Engineer: The target is the archaeal 30S ribosomal protein S15, and the site mixes hydrophobic side chains with charged ones and exposed loop backbone. How does a helical minibinder cover the greasy parts while satisfying the polar groups beside them?

The target sequence is MAKKKELKKEKKNADSLSIEEIEETIVSLANAGHSPSKIGLILRDEYGVKNFYELSNGKSIQKVLSEHELLGEMPEDLLNLIRRSVILEKHLNKNKKDFSAKRGYEITVSKIRKLGKYYSKNGKLPLDWKYSAEQAALLVK

The starting binder is SELERLKELGQFYYEIMRILAVLYRKSKNKKARRIIKRLQKIYNKKYKRVAREYERAQEELEARSQ

Computed backbone of the complex, before any changes:
């Protein structure tokens, strides 16, 4: 279903600058700030984008983001708790009567929620971030 | 592999959402804040879809290993 025919981009002076350029700048900065070439390939497959890269637009925003990104992966103490929750959940799926592990899981999730609230206030997590067991495996390496 | 690809994609969407949060907190322009919130919702939806696909792929791999 996907077609290779790309829409031609026309310059519009005022309004297209505010919406499309911000979106392109954010994507370009994410790619430039932390981009392995694999992330660019995935975007090409989904979007048909030609690896367009606009360094000039992203430089002032990139400067702000680079300062934050040098600090800015998920905080290690939170990530360690999430790793533990993934291990415990997997164990409990196979050993549903291990009540010691179930208690440990519940305590771990409680700690994750507390730390998540703390780091969200400090701006270190995405907007409206919440712990989700479904999504936890994506967050750990 | 498919699991590796989904994991990398999910981490990419997470990084975008974190950058959007930084931009939101530093922006004083009301219009820009509204656009950032809209983008965050779009990427959060993509992230949730990847999480569902990842879980499904894990379950399929587990079933075939048994």
């Amino acid at each position: 279903m996907a077609k290779k025919k790309e829409l031609k981009k026309e310059k519009k002076n005022a309004d297209s600058l505010s919406i499309e350029e911000i979106e392109e700048t954010i994507v370009s900065l994410a790619n430039a700030g932390h981009s392995p070439s694999k992330i660019g390939l995935i975007l090409r497959d989904e979007y048909g984008v030609k690896n367009f890269y606009e360094l000039s637009n992203g430089k002032s925003i990139q400067k702000v983001l680079s300062e934050h990104e040098l600090l800015g992966e998920m905080p290690e103490d939170l990530l360690n708790l999430i790793r533990r929750s993934v291990i415990l959940e997997k164990h409990l799926n196979k050993n549903k009567k291990d009540f010691s592990a179930k208690r440990g899981y519940e305590i771990t999730v409680s700690k994750i929620r507390k730390l998540g609230k703390y780091y969200s206030k400090n701006g270190k997590l995405p907007l409206d971030w919440k712990y989700s067991a479904e999504q936890a495996a994506l967050l750990v390496k | 592999s498919e699991l590796e690809r989904l994991k990398e994609l999910g981490q990419f969407y997470y990084e975008i959402m974190r950058i959007l949060a930084v931009l939101y907190r530093k922006s004083k322009n009301k219009k820009a804040r509204r656009i950032i919130k809209r983008l965050q919702k779009i990427y959060n939806k993509k992230y949730k879809r990847v999480a569902r696909e990842y879980e499904r792929a894990q379950e399929e791999l587990e079933a075939r290993s048994q």

Analyst: The binder lays two helices across that surface. All structures and binding effects discussed here are computed, not measured.

Engineer: What comes of V to L at position 22, L to W at 23 and Y to M at 24 in the binder's first helix, with Y to M at 47 in its second?

Analyst: A predicted loss, so the start remains the running best. Binder V22 originally rests on target H68, Y24 on target L127, and Y47 on target Q135 and L138, while L23 has no stable partner. The variant has no reliable pose, so no single replacement can be blamed.

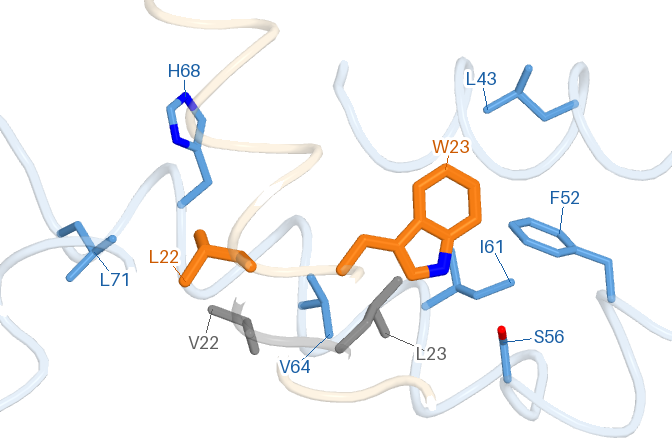
Binder L to W at 23 and V to L at 22 near target F52, V64 and H68, with old side chains gray, new ones orange and target residues blue. Throughout, dashed lines are the polar contacts of just the one model drawn; the description keeps to bonds found in a majority of the models.

Engineer: And K to R at position 7, in the first helix?

Analyst: Predicted affinity is essentially unchanged, and lysine stays. It hydrogen-bonds to the backbone of target V140, whereas arginine, in a shifted pose, only grazes that residue and its neighbors.

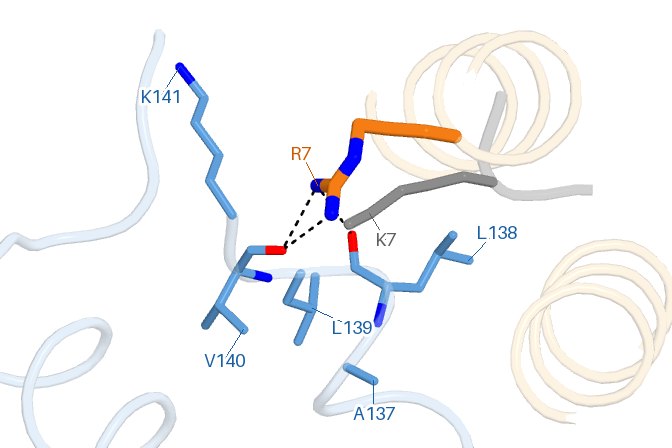
K to R at 7 beside target residues A137 to K141.

Engineer: Suppose K to R at 7 comes with Y to T at 43, in the second helix?

Analyst: The modelled interface deteriorates sharply, and the pair is dropped. No dependable pose emerges. Since arginine alone is neutral, suspicion falls on threonine or the combination. Binder Y43 has no lasting target contact, but a β-branched replacement could weaken its helix.

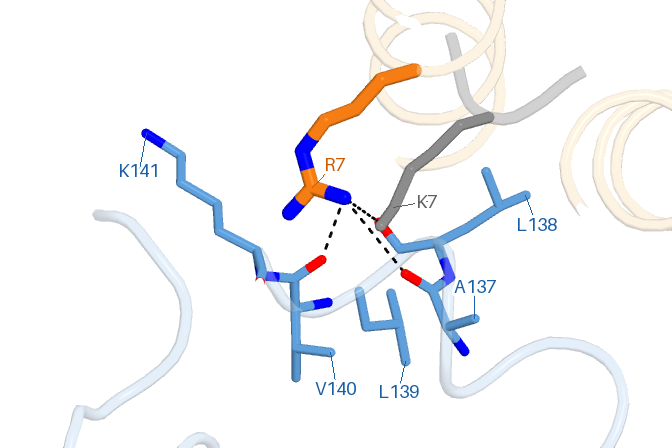
K to R at 7 with target L138, V140 and K141.

Engineer: What about Y to I at 14 and L to W at 23 in the first helix, plus Y to L at 47 and R to E at 52 in the second?

Analyst: That is a large predicted loss, and none is kept. Binder Y14 ordinarily covers target M74, P126 and L139, Y47 covers target Q135 and L138, and R52 lies against target E134. Losing two rings and putting an acid near an acid could both hurt, but the pose is too uncertain to tell.

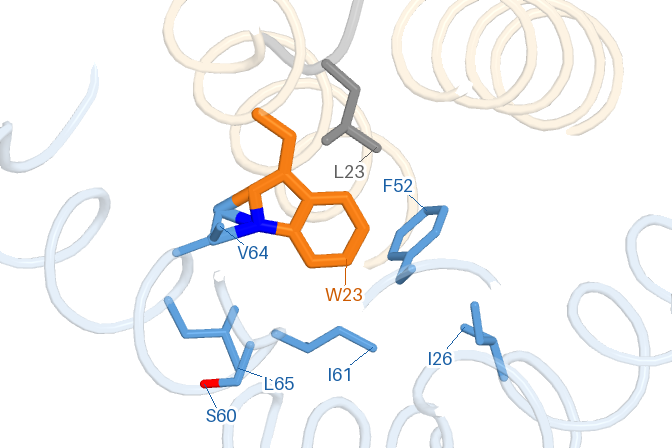
L to W at 23 near target I26, F52 and I61.

Engineer: How does Q to N at position 40, in the second helix, fare?

Analyst: Predicted affinity is higher, making this the running best. Both amides pack against target L127 and hydrogen-bond to its backbone, so those contacts don't explain the gain. The pose moves, and perhaps the shorter side chain seats the helix better.

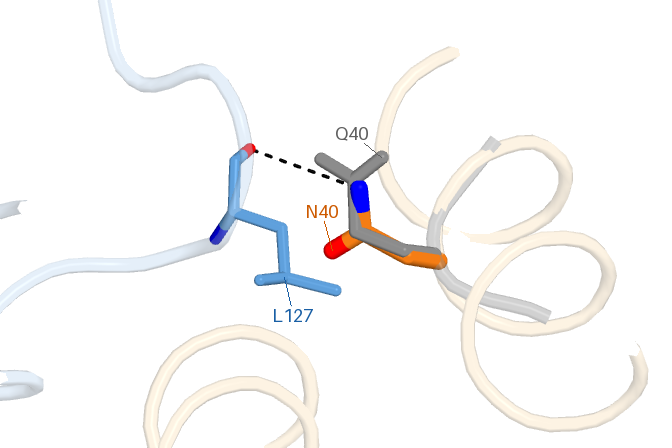
Q to N at 40 beside target L127, with the old binder laid onto the new pose.

Engineer: What happens with F to M at 12 in the first helix and R to Q at 52 in the second?

Analyst: There is no real predicted change, so neither is adopted. Binder F12 sits on target I39, while methionine merely brushes target A30. At binder position 52, either side chain only skims target E134, suggesting that the charge matters little.

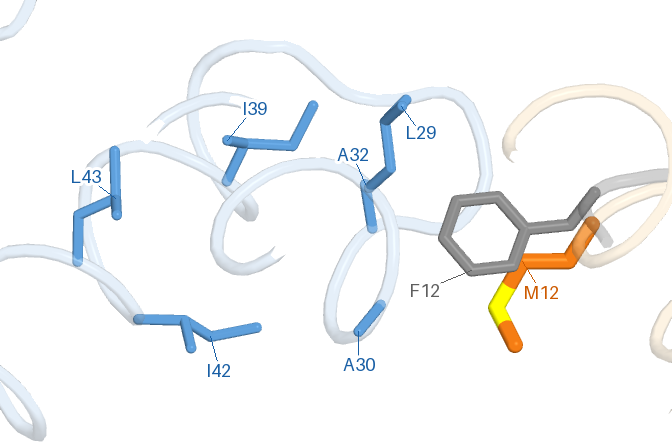
F to M at 12 near target A30, I39 and I42.

Engineer: And R to E at 18 in the first helix, with N to H at 29 in the connecting loop?

Analyst: Predicted binding holds level, and the running best stands. Binder R18 packs along target K124 to P126 and hydrogen-bonds to the K124 backbone. Glutamate gives up that bond and lies against target G72 and P126 in a shifted pose, so the bond looks dispensable. Neither residue at 29 engages the target.

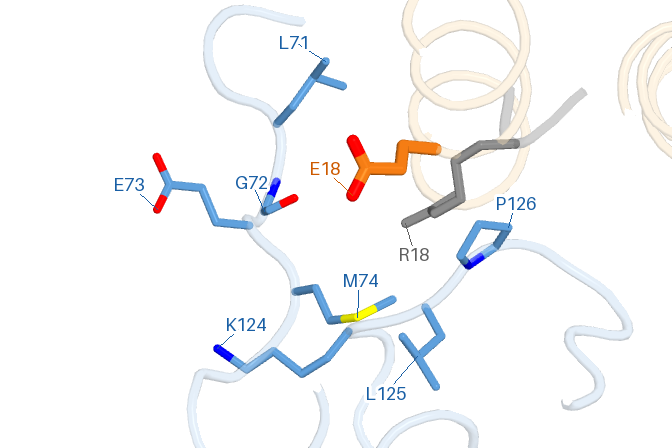
R to E at 18 among target G72, K124, L125 and P126.

Engineer: What of E to L at 15 and I to R at 19, both in the first helix?

Analyst: The modelled interface neither improves nor deteriorates, and both are set aside. Neither original residue has a steady partner in the running best. As the pose shifts, leucine just reaches target L65 and arginine target S28, probably too lightly to matter.

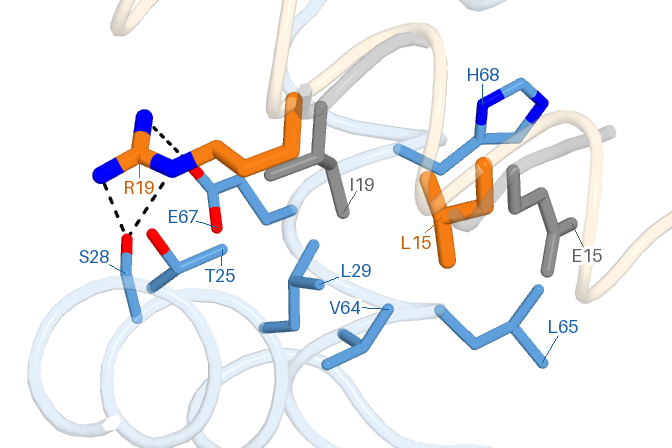
I to R at 19 and E to L at 15 near target S28 and L65.

Engineer: What about N to Y at 29 in the loop and E to Y at 55 in the second helix?

Analyst: The pair is predicted to improve binding and joins the running best. Binder E55 sits close to target E134, like charge against like. Tyrosine removes that repulsion, packs on target E89 and E134, and hydrogen-bonds to target E89 and N93. Elsewhere, binder E15 gains a hydrogen bond to target H68. Position 29 still has no partner, so 55 is the likelier cause, though it isn't tested alone.

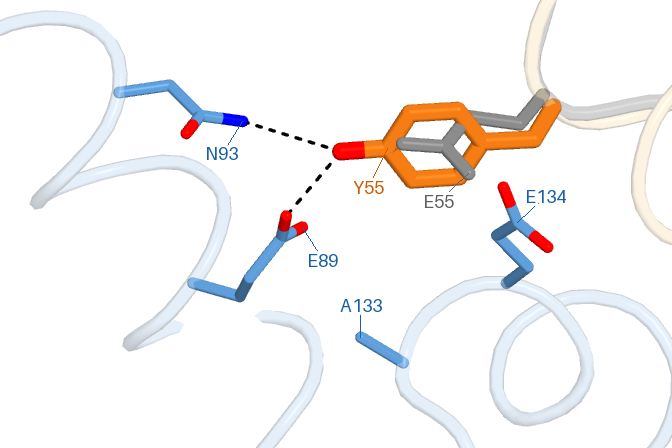
E to Y at 55 with target E89, N93 and E134, the old binder laid onto the new pose.

Engineer: Does K to R at 7 behave differently on this background?

Analyst: Predicted affinity stays about the same, so lysine remains. Lysine hydrogen-bonds to the backbone of target V140, and arginine to that of both L138 and V140. The pose shifts, however, and binder F12 leaves target I26 and I39 while binder I19 meets target S28. The gains and losses may cancel.

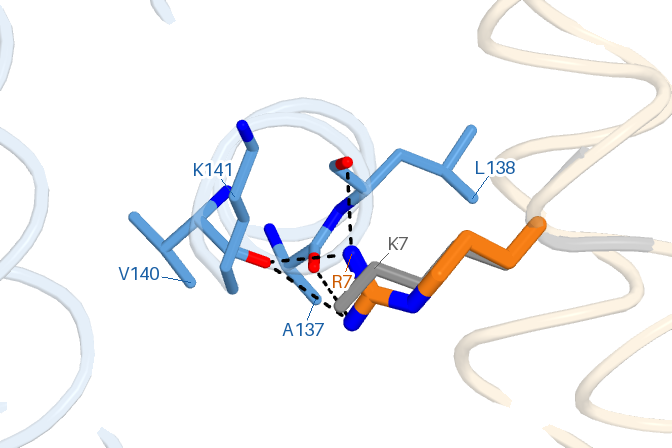
K to R at 7 beside target L138 and V140, with the old binder laid onto the new pose.

Engineer: And L to Q at position 9, in the first helix?

Analyst: It makes no appreciable predicted difference and isn't retained. Binder L9 touches target I42 in the starting design but has no firm contact by now, and glutamine finds none either.

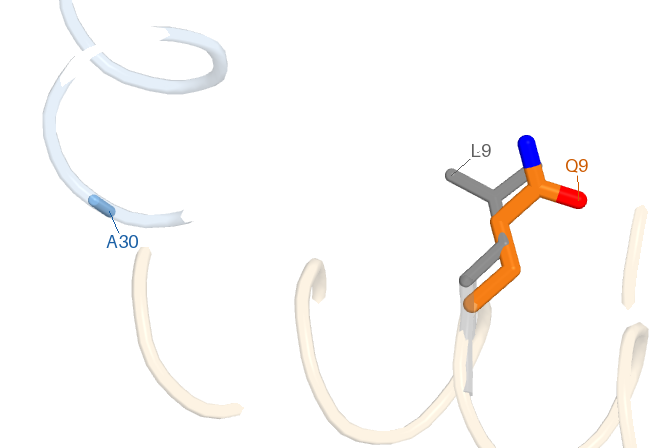
L to Q at 9 near target A30.

Engineer: How about K to R at 7 and R to M at 18 in the first helix, Y to S at 29 in the loop, and S to A at 65 ending the second helix?

Analyst: Together they give a predicted gain and form the new running best. Binder R7 hydrogen-bonds to the backbone of target L138 instead of V140 and leans on target K141. M18 loses arginine's backbone bonds to target G72 and K124 but keeps the packing along K124 to P126, where an uncharged chain may be cheaper to bury. Positions 29 and 65 stay clear of the target, and binder Y55 also reaches target A133. Credit can't be assigned to any one replacement.

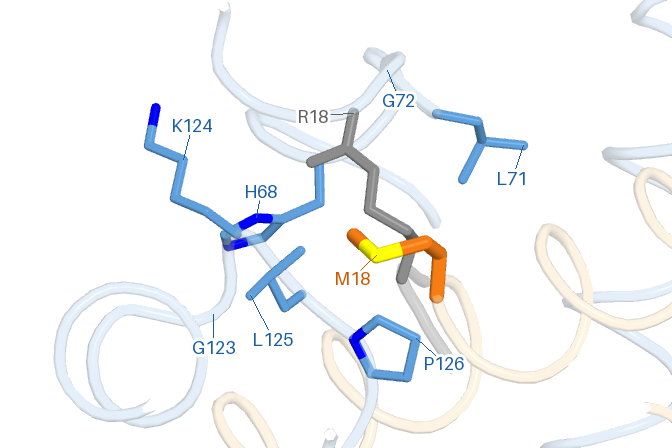
R to M at 18 against target K124, L125 and P126.

Engineer: What does E to K at position 59, in the second helix, do?

Analyst: Predicted binding is much the same, so glutamate stays. It has no regular partner, and lysine only glances off target N93, which suggests a position too peripheral for charge to count.

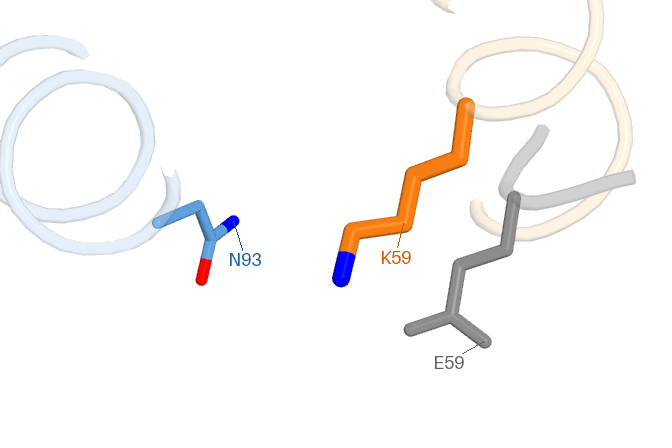
E to K at 59 near target N93.

Engineer: And F to K at 12 and L to A at 23 in the first helix, with L to V at 39 and A to L at 51 in the second?

Analyst: Predicted affinity is far lower, and all are discarded. Binder F12 covers target I39 and I42, which lysine abandons. Position 23 has no contact either way, and 39 moves from target I22 to I26. Leucine at 51 lies on target Q135 and L138, where alanine meets E134 and Q135. The pose shifts, and binder Y47 loses target L138 while Y54 loses target A137. Crowding at 51 and charge at 12 are both plausible causes.

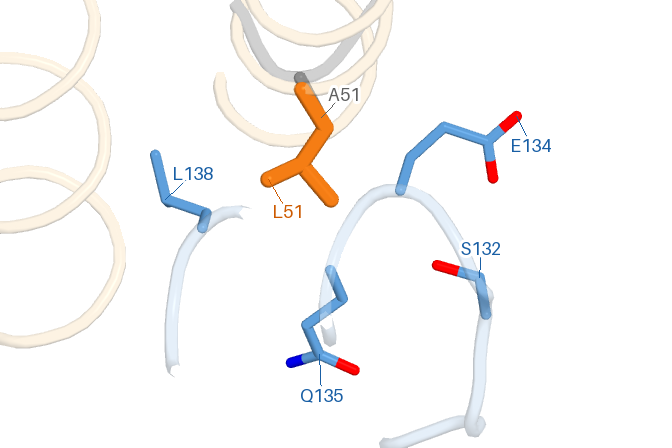
A to L at 51 among target E134, Q135 and L138, with the old binder laid onto the new pose.

Engineer: What about E to M at 15 in the first helix and K to R at 30 in the second?

Analyst: The modelled interface is about as good as before, and the running best is unchanged. Glutamate hardly reaches target H34, while methionine packs on target L29 and L71. Position 30 stays out of contact. Why the added packing brings no benefit is unclear.

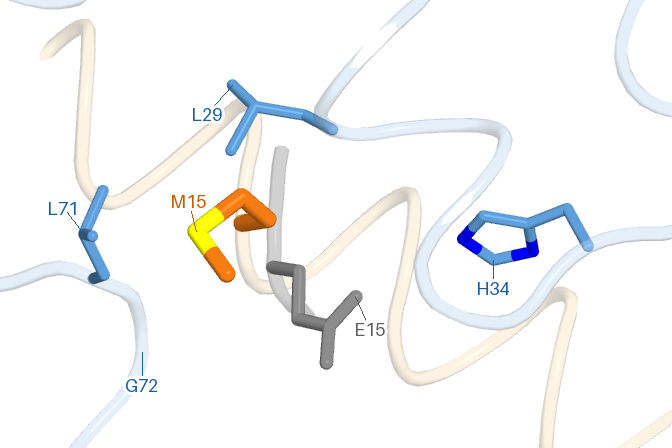
E to M at 15 near target L29, H34 and L71.

Engineer: How do L to G at 20 and Y to Q at 24 in the first helix, S to H at 27 in the loop, and Y to M at 47 in the second helix fare?

Analyst: They are predicted to impair binding severely and aren't carried forward. Glycine loses leucine's light touch on target L127 and may loosen the helix. Binder Q24 still meets L127, and H27 finds target L17, but M47 keeps only target Q135, losing L138. In the shifted pose, binder A21 and N40 also stop packing on L127. The causes can't be separated.

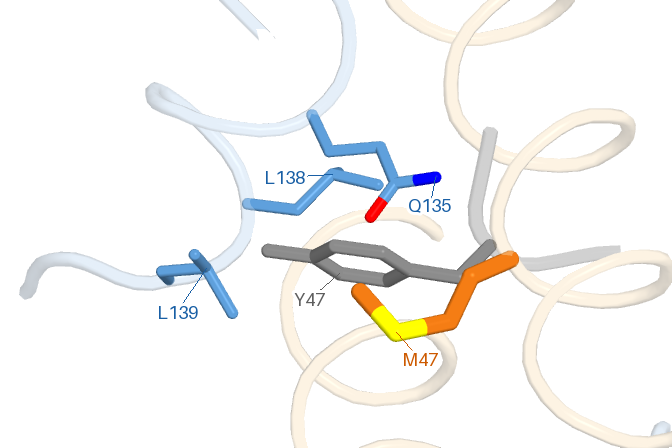
Y to M at 47 beside target Q135, L138 and L139.

Engineer: Which design comes out best overall?

Analyst: The one carrying R7, M18, S29, N40, Y55 and A65. It shows a large predicted gain over the start, with a confidently modelled interface.

Its sequence is SELERLRELGQFYYEIMMILAVLYRKSKSKKARRIIKRLNKIYNKKYKRVAREYYRAQEELEARAQ

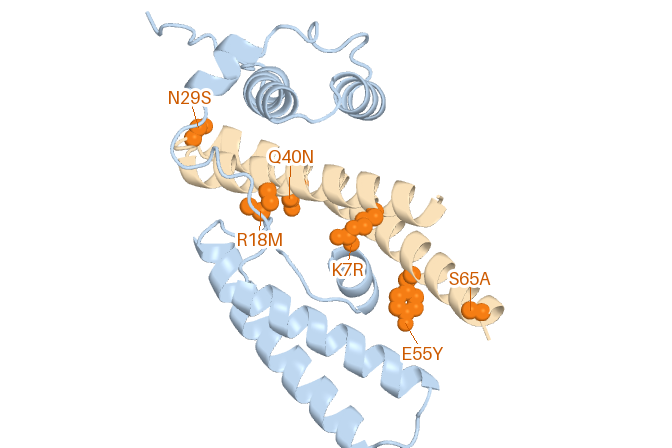
The whole final complex, with the target pale blue, the binder pale orange and side chains that differ from the start as orange spheres.

Engineer: So what does this target want from a binder?

Analyst: The predictions favor hydrophobic cover for the target loop around P126 and L127, from binder Y14, M17, M18, A21 and Y24, with a short amide at 40 bonding to its backbone. Along the target helix from A133 to L138, they favor tyrosines at binder 47, 54 and 55, the last also hydrogen-bonding to target E89 and N93, and probably a small residue at 51. Binder F12 covers target I39 and I42, though methionine is tolerated on an earlier background, and either lysine or arginine serves at 7.

They weigh against an acid at 55, and against threonine at 43 despite its lack of an initial contact. Charge at 12, glycine at 20, and replacing L23 or the tyrosines at 14, 24 and 47 also look risky, although each of those appears only alongside other replacements.